Client: The target is sporulation protein YabP from Clostridia: MPAKEPEPKKIVKDVPHTVVMQNRERMTITGVNDVESFNEEIISVSTSVGYVIVKGTGLHINKLSLDDGELMVEGYIDGLNYTDKIDSHGKTSGFLGKMFK

The starting antibody Fv, numbered sequentially along each chain, is: VH: QVQLVQSGSELKKPGASVKVSCKASGYISEYTTINWVRQAPGQGLEWMGWIYVDTGKPTYAQGFTGRFVFSLDTSVSTAYLQISSLKAEDTAVYYCARRELFNPETGKPSMGMDVWGQGTTVTVSS VL: DIQMTQSPSTLSASVGDRVTITCRASQSVRTFLAWYQQKPGKAPKLLIYKAKRLQSGVPSRFSGSGSGTEFTLTISSLQPDDFATYYCQQLSSSPLTFGQGTKLEIK

The predicted pose of the binder on its target:
């Protein structure tokens, strides 16, 4: 069988994963391996402790340093979730599927 | 396995309105935008904006903030592009395309616009 | 707005040739760049995302490289099915602008 995806690559040895939120307008994340994707409402981040989703409005990346493992996001931040067990079991097709999470 | 099926071609007169549909089949996650892309005859691709499936909130490119409206009807898994006060320069093929910002099963990065509708030709002539 | 400029606008090549198409951004888009193939009368098809990741089902003769402001799409050995128009698109900031396209023609 095909191998599982490799674990996130460790970029910064001595920087732990932290998240600092200021006024829901700025979020600094450390322990960052890569930013996987983003737009103004969703930023998907690979970190040393797993994948992280930042949701908000008017989001943009102010700073990204993979050498330091640091990401700074600005905008209006609604929240941050770690993606454990995003279960697709029992989901319906189309747009309706999103409503049963 | 996701497909986007668009409504058929439209022939319109200047000043009329048109509503293009884009019906999704298959799983569409909360991390998905439906993008609209215009291609005028003999021209390249032009991003018009997107609508966020989770909230129904549209974002428009600057040239598309007036007569162009994106909407969703989640009960029929369909996104819409409405163009009012049609002008001859609106003659184009209009595509819808999915962009998944995050795949919750794999954590994979953005796939780009990986699923496209077949396109809807809107012709505006007097 | 980030301007995406492709070169060349038109490229003539023969089956078996190695082909390189360039895309330049007016400011850094980091790695958030995609490449699409479009044949006449058809929707675009995603080839490469995040600058260098190959989309599932795309032949391995296609590859992408670059980061920041300069990117390339390479076809290592051109096949008859590869004659099409190619677009880059930046996905770093709205508006998600496309390059003007590169038409790849049979020599």
């Amino acid at each position: 069988m095909p191998a599982k995806e490799p674990e996130p690559k460790k970029i910064v040895k001595d920087v732990p994963h932290t998240v600092v939120m200021q006024n829901r307008e700025r979020m600094t994340i450390t322990g960052v391996n890569d930013v996987e994707s983003f737009n103004e409402e969703i930023i998907s981040v690979s970190t040393s402790v797993g994948y992280v989703i930042v949701k908000g409005t008017g989001l943009h990346i102010n700073k990204l340093s993979l050498d330091d493992g640091e990401l700074m996001v600005e905008g209006y931040i609604d929240g941050l979730n770690y993606t454990d067990k995003i279960d697709s079991h029992g989901k319906t097709s189309g747009f309706l599927g999103k409503m049963f999470k | 396995q996701v497909q986007l099926v668009q409504s058929g071609s439209e022939l319109k007169k200047p000043g009329a309105s048109v509503k293009v549909s884009c019906k999704a089949s298959g799983y569409i996650s909360e991390y998905t935008t439906i993008n609209w892309v215009r291609q005028a005859p003999g021209q390249g691709l032009e991003w018009m904006g997107w609508i966020y499936v989770d909230t129904g909130k549209p974002t428009y490119a600057q040239g598309f903030t007036g007569r162009f409206v994106f909407s969703l009807d989640t009960s029929v898994s369909t996104a819409y592009l409405q163009i009012s006060s049609l002008k001859a320069e609106d003659t184009a093929v209009y595509y819808c395309a999915r962009r998944e910002l995050f795949n919750p099963e794999t954590g994979k990065p953005s796939m780009g616009m990986d699923v496209w509708g077949q396109g809807t030709t809107v012709t505006v002539s007097s | 707005d980030i301007q995406m400029t492709q070169s060349p606008s038109t490229l003539s090549a023969s089956v078996g040739d190695r082909v390189t198409i360039t895309c330049r951004a007016s400011q850094s888009v980091r790695t958030f760049l995609a490449w699409y193939q479009q044949k006449p009368g058809k929707a675009p098809k995603l080839l490469i995302y995040k600058a260098k990741r190959l989309q599932s089902g795309v032949p391995s003769r296609f590859s992408g490289s670059g980061s920041g402001t300069e990117f390339t799409l390479t076809i290592s050995s051109l096949q008859p099915d590869d004659f099409a128009t190619y677009y880059c698109q930046q996905l770093s900031s709205s508006p998600l602008t496309f390059g003007q396209g590169t038409k790849l023609e049979i020599k």

Consultant: All structures and binding outcomes here are computed predictions, not measurements.

Client: VH Lys57 forms a salt bridge with target Glu41, and VH Gly107 grazes target Tyr51. Is predicted binding worse or better with VH K57H/G107W?

Consultant: Neither; about unchanged, so the starting design remains the incumbent. The histidine hydrogen-bonds to Glu41, and the tryptophan rests against target Tyr51 and Asp84. Added packing may offset the lost charge pair.

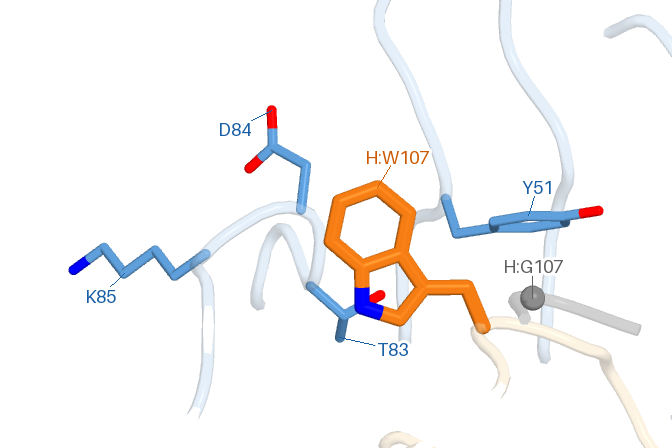
VH G107W near target Tyr51 and Asp84, with the old side chain gray, the new orange and target residues blue. Throughout, dashed lines are the polar contacts of just the one model drawn; only those that persist from model to model count as bonds in the text.

Client: VH Asp54 makes a backbone hydrogen bond with target Lys98, and VL Ser92 brushes target Phe38. Is VH D54E with VL S92E a weaker or stronger partner?

Consultant: Far stronger, the predictions suggest, and it becomes the incumbent. VH Glu54 keeps that bond and adds a salt bridge to target Lys55, while VL Glu92 skims target Phe38 and Ile61. VH Thr106 and Met111 also gain contacts. Either substitution could be responsible.

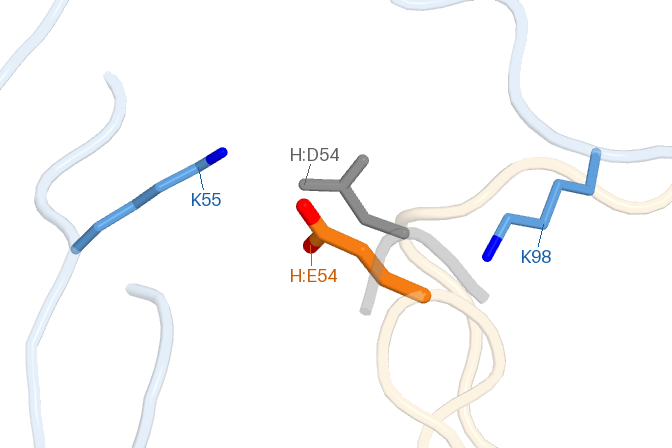
VH D54E beside target Lys55 and Lys98.

Client: Besides those VH Glu54 contacts, VH Arg99 bonds to target Phe38's backbone, and VH Phe102 lies against target Ser44, Tyr51, Ile53 and Thr83. Should VH E54G/R99T/F102K keep, gain or lose binding?

Consultant: It is expected to lose heavily, with no reliable pose. Lysine probably suits that largely hydrophobic patch poorly, though three substitutions blur the cause.

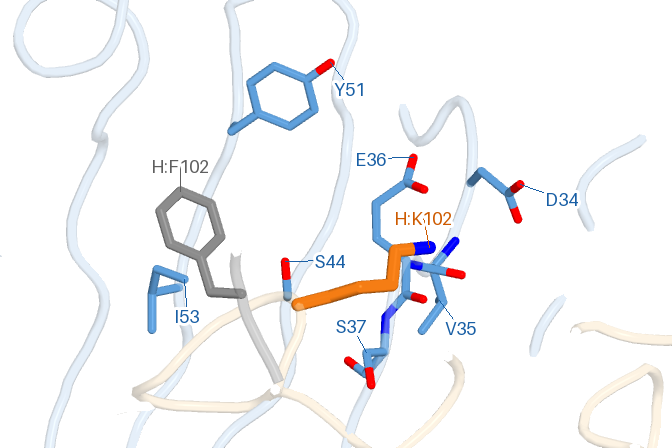
VH F102K, overlaid on the earlier pose, near target Ser44, Tyr51 and Ile53.

Client: VH Met111 sits against target Ser37 and Phe38, while VL Glu92 makes only its glancing contacts. Is VH M111L with VL E92S going to bind worse?

Consultant: Yes, much worse in the prediction. No trustworthy complex emerges to show which substitution matters.

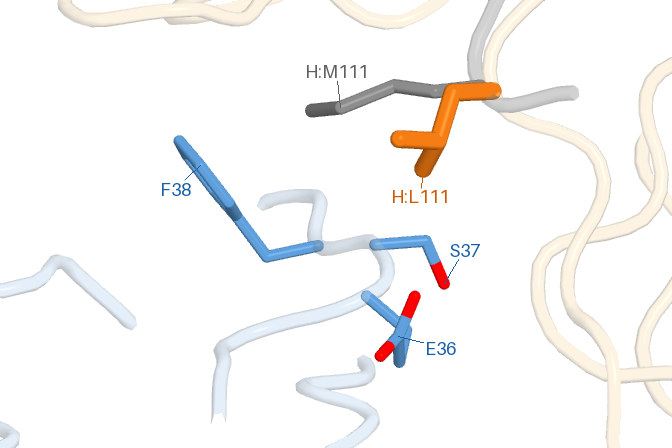
VH M111L beside target Glu36, Ser37 and Phe38.

Client: VH Leu101 nestles among target Phe38, Asn39 and Ile42. Does VH L101Q, again with VL E92S, push affinity up or down?

Consultant: Predicted affinity goes sharply down, and the placement is uncertain. A polar amide may be a poor replacement for leucine between hydrophobic residues, but the VL reversion could contribute.

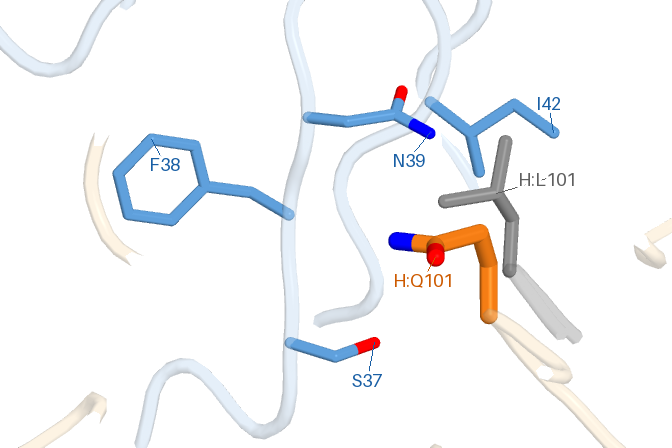
VH L101Q among target Phe38, Asn39 and Ile42.

Client: In CDR-H1, VH Gly26 has no lasting contact and VH Tyr27 just reaches target Phe95. Does VH G26Y/Y27S make the binder stickier?

Consultant: No, far less sticky as modelled, without a settled pose. Such sparse contacts don't explain it; perhaps the loop's shape depends on these residues.

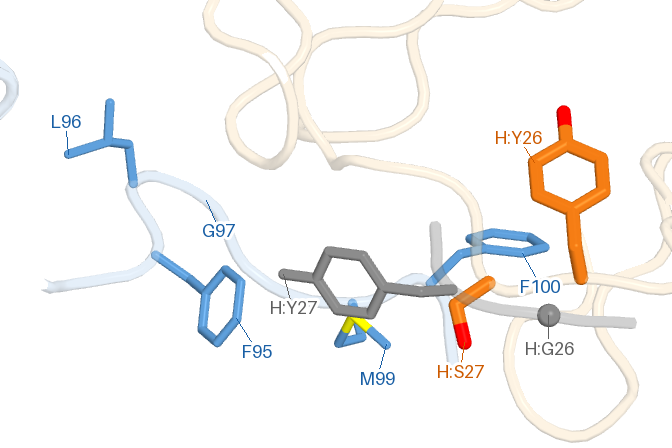
VH G26Y/Y27S near target Phe95, Met99 and Phe100.

Client: VH Lys108 grazes target Glu36 and Tyr51, VH Met111 meets target Ser37 and Phe38, and VL Arg30 touches target Ile61 and bonds to its backbone. Is binding worse or better with VH K108F/M111R plus VL R30F?

Consultant: Much worse, by prediction. VH Phe108 packs widely, including against target Val35, Val45 and Tyr51, but the pose shifts. VH Arg111 finds no steady partner, and VL Phe30 loses the hydrogen bond. The new packing apparently cannot repay those losses.

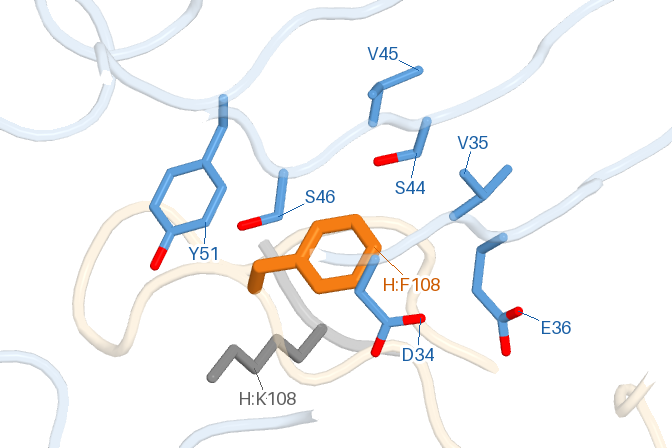
VH K108F near target Val35, Glu36, Val45 and Tyr51.

Client: VH Tyr27 and Glu100 lightly touch target Phe95 and Ser37, respectively. Is VH Y27R/E100S a weaker or stronger partner?

Consultant: Far weaker, it appears from the modelling, with no dependable pose. The light contacts offer little explanation.

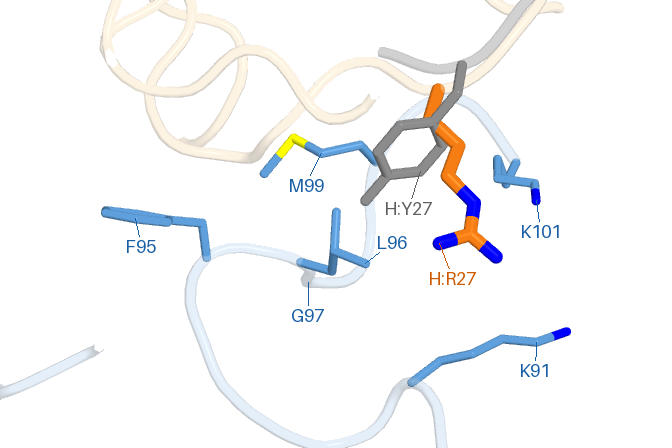
VH Y27R near target Lys91, Phe95 and Met99.

Client: VH Leu101 contacts target Phe38, Asn39 and Ile42, and VL Glu92 skims target Phe38 and Ile61. Would VH L101H with VL E92I keep, gain or lose binding?

Consultant: A large loss is predicted. The histidine hydrogen-bonds to target Ser37 and Asn39, but both it and VH Met111 give up packing against Phe38, which the isoleucine now meets. Polar bonds may be a poor trade for that CDR-H3 packing.

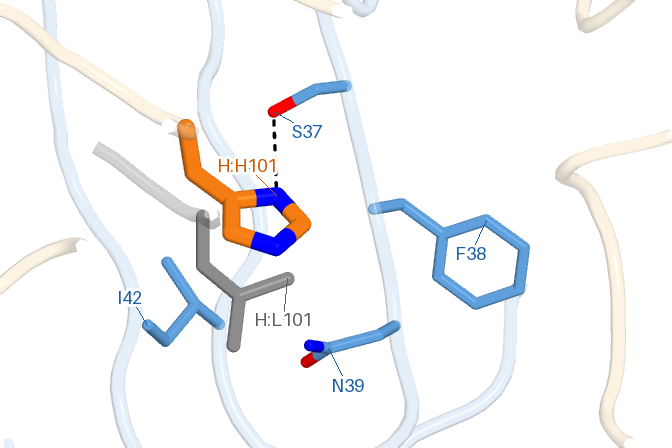
VH L101H among target Ser37, Phe38, Asn39 and Ile42.

Client: VL Lys50 pairs with target Asp34 and bonds to target Val35's backbone, while VH Glu100 brushes target Ser37. Will VH E100D with VL K50V bind worse?

Consultant: Yes, far worse as computed, and the complex is unresolved. Valine can supply neither the charge nor the side-chain hydrogen bond, which plausibly contributes.

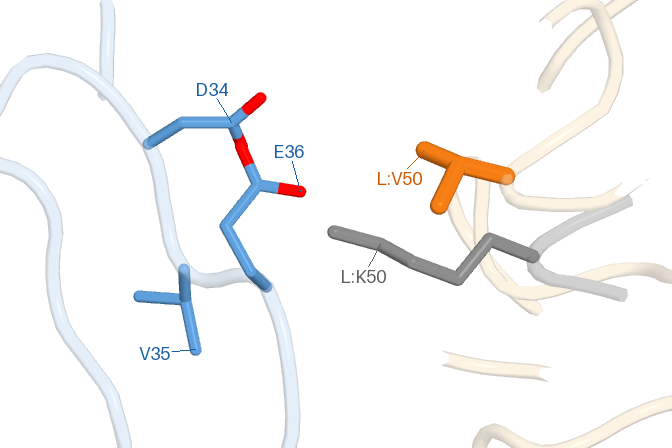
VL K50V beside target Asp34, Val35 and Glu36.

Client: VH Ile28 hardly reaches target Met99, and VL Arg30 holds target Ile61. In your opinion, does VH I28W with VL R30I move affinity up or down?

Consultant: Steeply down in the predictions, with no convincing pose. Losing arginine's hydrogen bond could matter, as could tryptophan's bulk.

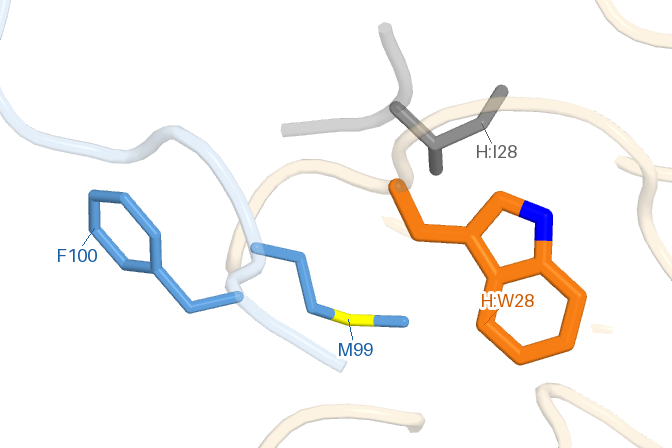
VH I28W near target Met99 and Phe100.

Client: VH Tyr27 grazes target Phe95, VH Lys57 pairs with target Glu41, and VL Phe32 covers target Val35, Phe38, Ile61 and Leu64. Is the binder stickier with VH Y27V/K57R plus VL F32L?

Consultant: No, it is predicted to be much less sticky and cannot be placed reliably. Leucine may underfill that hydrophobic patch, though this round doesn't isolate it.

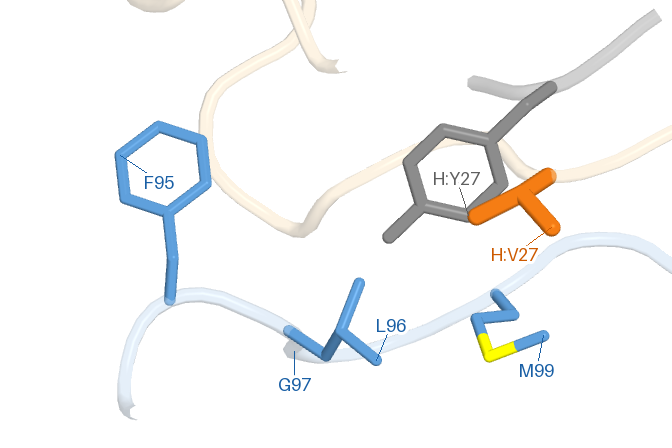
VH Y27V near target Phe95, Leu96 and Met99.

Client: VH Leu101 rests on target Phe38, Asn39 and Ile42, and VH Lys108 skirts target Glu36 and Tyr51. Is binding worse or better with VH L101Q/K108E?

Consultant: Far worse as modelled, with no clear pose, so VH D54E with VL S92E remains the incumbent. Glutamine may weaken the packing, and glutamate may repel Glu36.

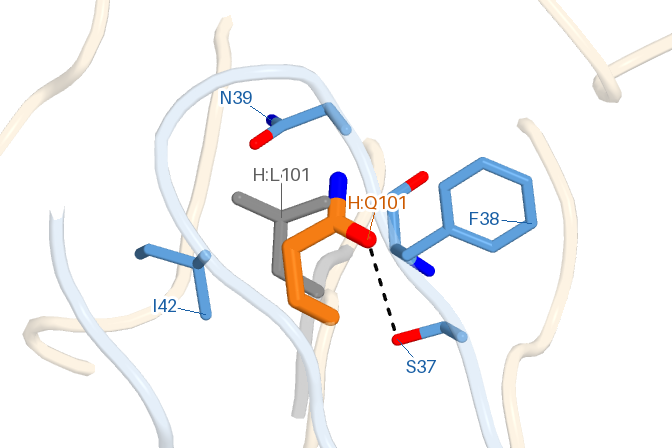
VH L101Q beside target Ser37, Phe38 and Ile42.

Client: VH Thr33 brushes target Asn39, VH Glu54 engages target Lys55 and Lys98, and VH Gly107 grazes target Glu36, Ser44 and Tyr51. Is VH T33V/E54I/G107L a weaker or stronger partner?

Consultant: Stronger, by prediction, and all three substitutions carry forward. The valine still only brushes Asn39, and the isoleucine has no steady contact. The leucine packs against Tyr51, while neighbouring VH Lys108 gains a salt bridge to Glu36. Those gains may outweigh the lost Lys55 bridge.

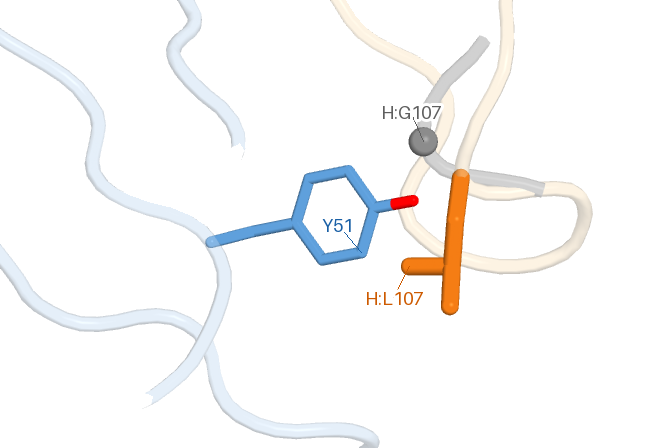
VH G107L beside target Tyr51.

Client: VH Lys108 now pairs with target Glu36, and VH Met111 still meets target Ser37 and Phe38. Is VH K108F/M111Y expected to keep, gain or lose binding?

Consultant: It is expected to lose a great deal, with no credible pose. Phenylalanine cannot keep the salt bridge, and tyrosine may crowd methionine's place.

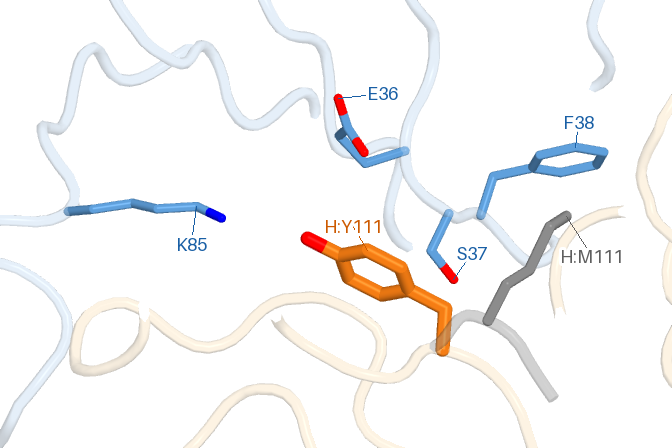
VH M111Y near target Glu36, Ser37 and Phe38.

Client: VH Tyr52 leans on target Ile42, while VH Ile54 lacks a steady partner. Is VH Y52M/I54D going to bind worse?

Consultant: No, it is predicted to bind better and becomes the incumbent. The methionine reaches target Glu41 as well as Ile42, and the restored aspartate just touches target Lys55. A flexible side chain may fit better, or an acid near that lysine may help.

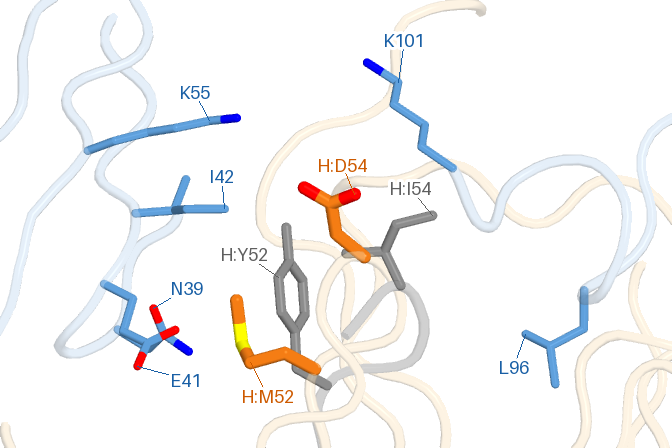
VH Y52M/I54D near target Glu41, Ile42 and Lys55.

Client: VH Leu107 contacts target Tyr51, and VH Met111 contacts target Ser37 and Phe38. Does VH L107F/M111S make the binder stickier?

Consultant: No, about equally sticky as computed, so the incumbent stays. The phenylalanine adds target Thr83, while the serine keeps only Ser37. Gain and loss may cancel.

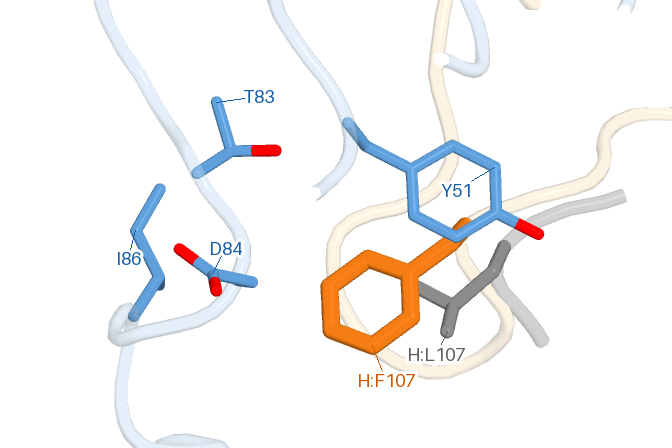
VH L107F near target Tyr51 and Thr83.

Client: VH Met52 spans target Glu41 and Ile42, VH Met111 spans target Ser37 and Phe38, and VL Arg30 bonds to target Ile61. Does VH M52Y/M111S with VL R30L push affinity up or down?

Consultant: Far down, the predictions say. The pose shifts, the tyrosine keeps only Ile42, and the serine only Ser37. The leucine touches Ile61 without the hydrogen bond. Since VH M111S is tolerated in the previous round, I suspect the other substitutions more.

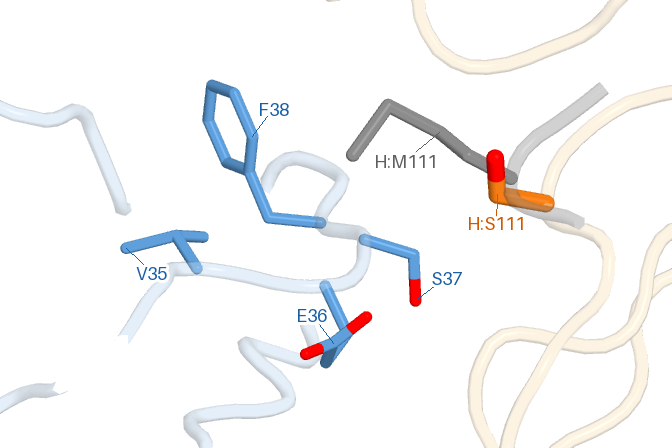
VH M111S beside target Ser37 and Phe38.

Client: Which design is best overall?

Consultant: The one carrying VH T33V/Y52M/G107L and VL S92E, with VH Asp54 restored. It is predicted to bind far better than the start, with a confidently modelled interface: VH: QVQLVQSGSELKKPGASVKVSCKASGYISEYTVINWVRQAPGQGLEWMGWIMVDTGKPTYAQGFTGRFVFSLDTSVSTAYLQISSLKAEDTAVYYCARRELFNPETLKPSMGMDVWGQGTTVTVSS VL: DIQMTQSPSTLSASVGDRVTITCRASQSVRTFLAWYQQKPGKAPKLLIYKAKRLQSGVPSRFSGSGSGTEFTLTISSLQPDDFATYYCQQLESSPLTFGQGTKLEIK

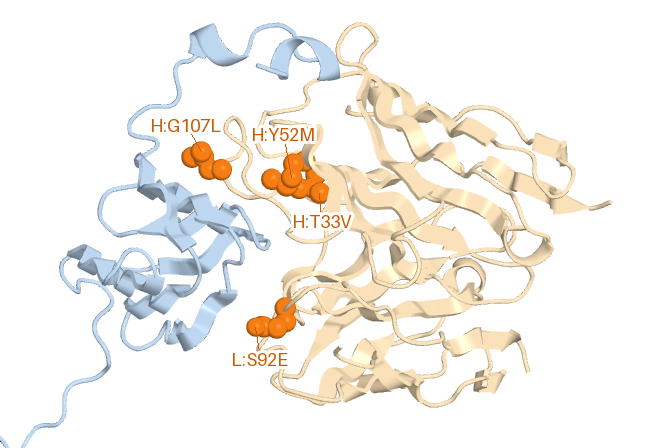
The final complex, with the target pale blue, the binder pale orange and side chains differing from the start as orange spheres.

Client: What does this target want from a binder?

Consultant: The predictions favor a hydrophobic centre: aliphatic VH Leu101 against target Phe38 and Ile42, aromatic VH Phe102 against target Tyr51 and Ile53, and aromatic VL Phe32 against target Phe38, Ile61 and Leu64. VH Met52 and Leu107 extend that packing.

Around it, they favor positive charges facing the target's acids: VL Lys50 and Arg53 at Asp34, VH Lys108 at Glu36, and VH Lys57 at Glu41. VH Arg99 and VL Arg30 supply hydrogen bonds to the target backbone.

They disfavor polar residues at VH 101, hydrophobic replacements for VL Arg30, and removing VH Lys108. VH Tyr27 and VL Glu92 also seem worth keeping despite modest contacts. Every round combines substitutions, so each single-position preference remains an inference.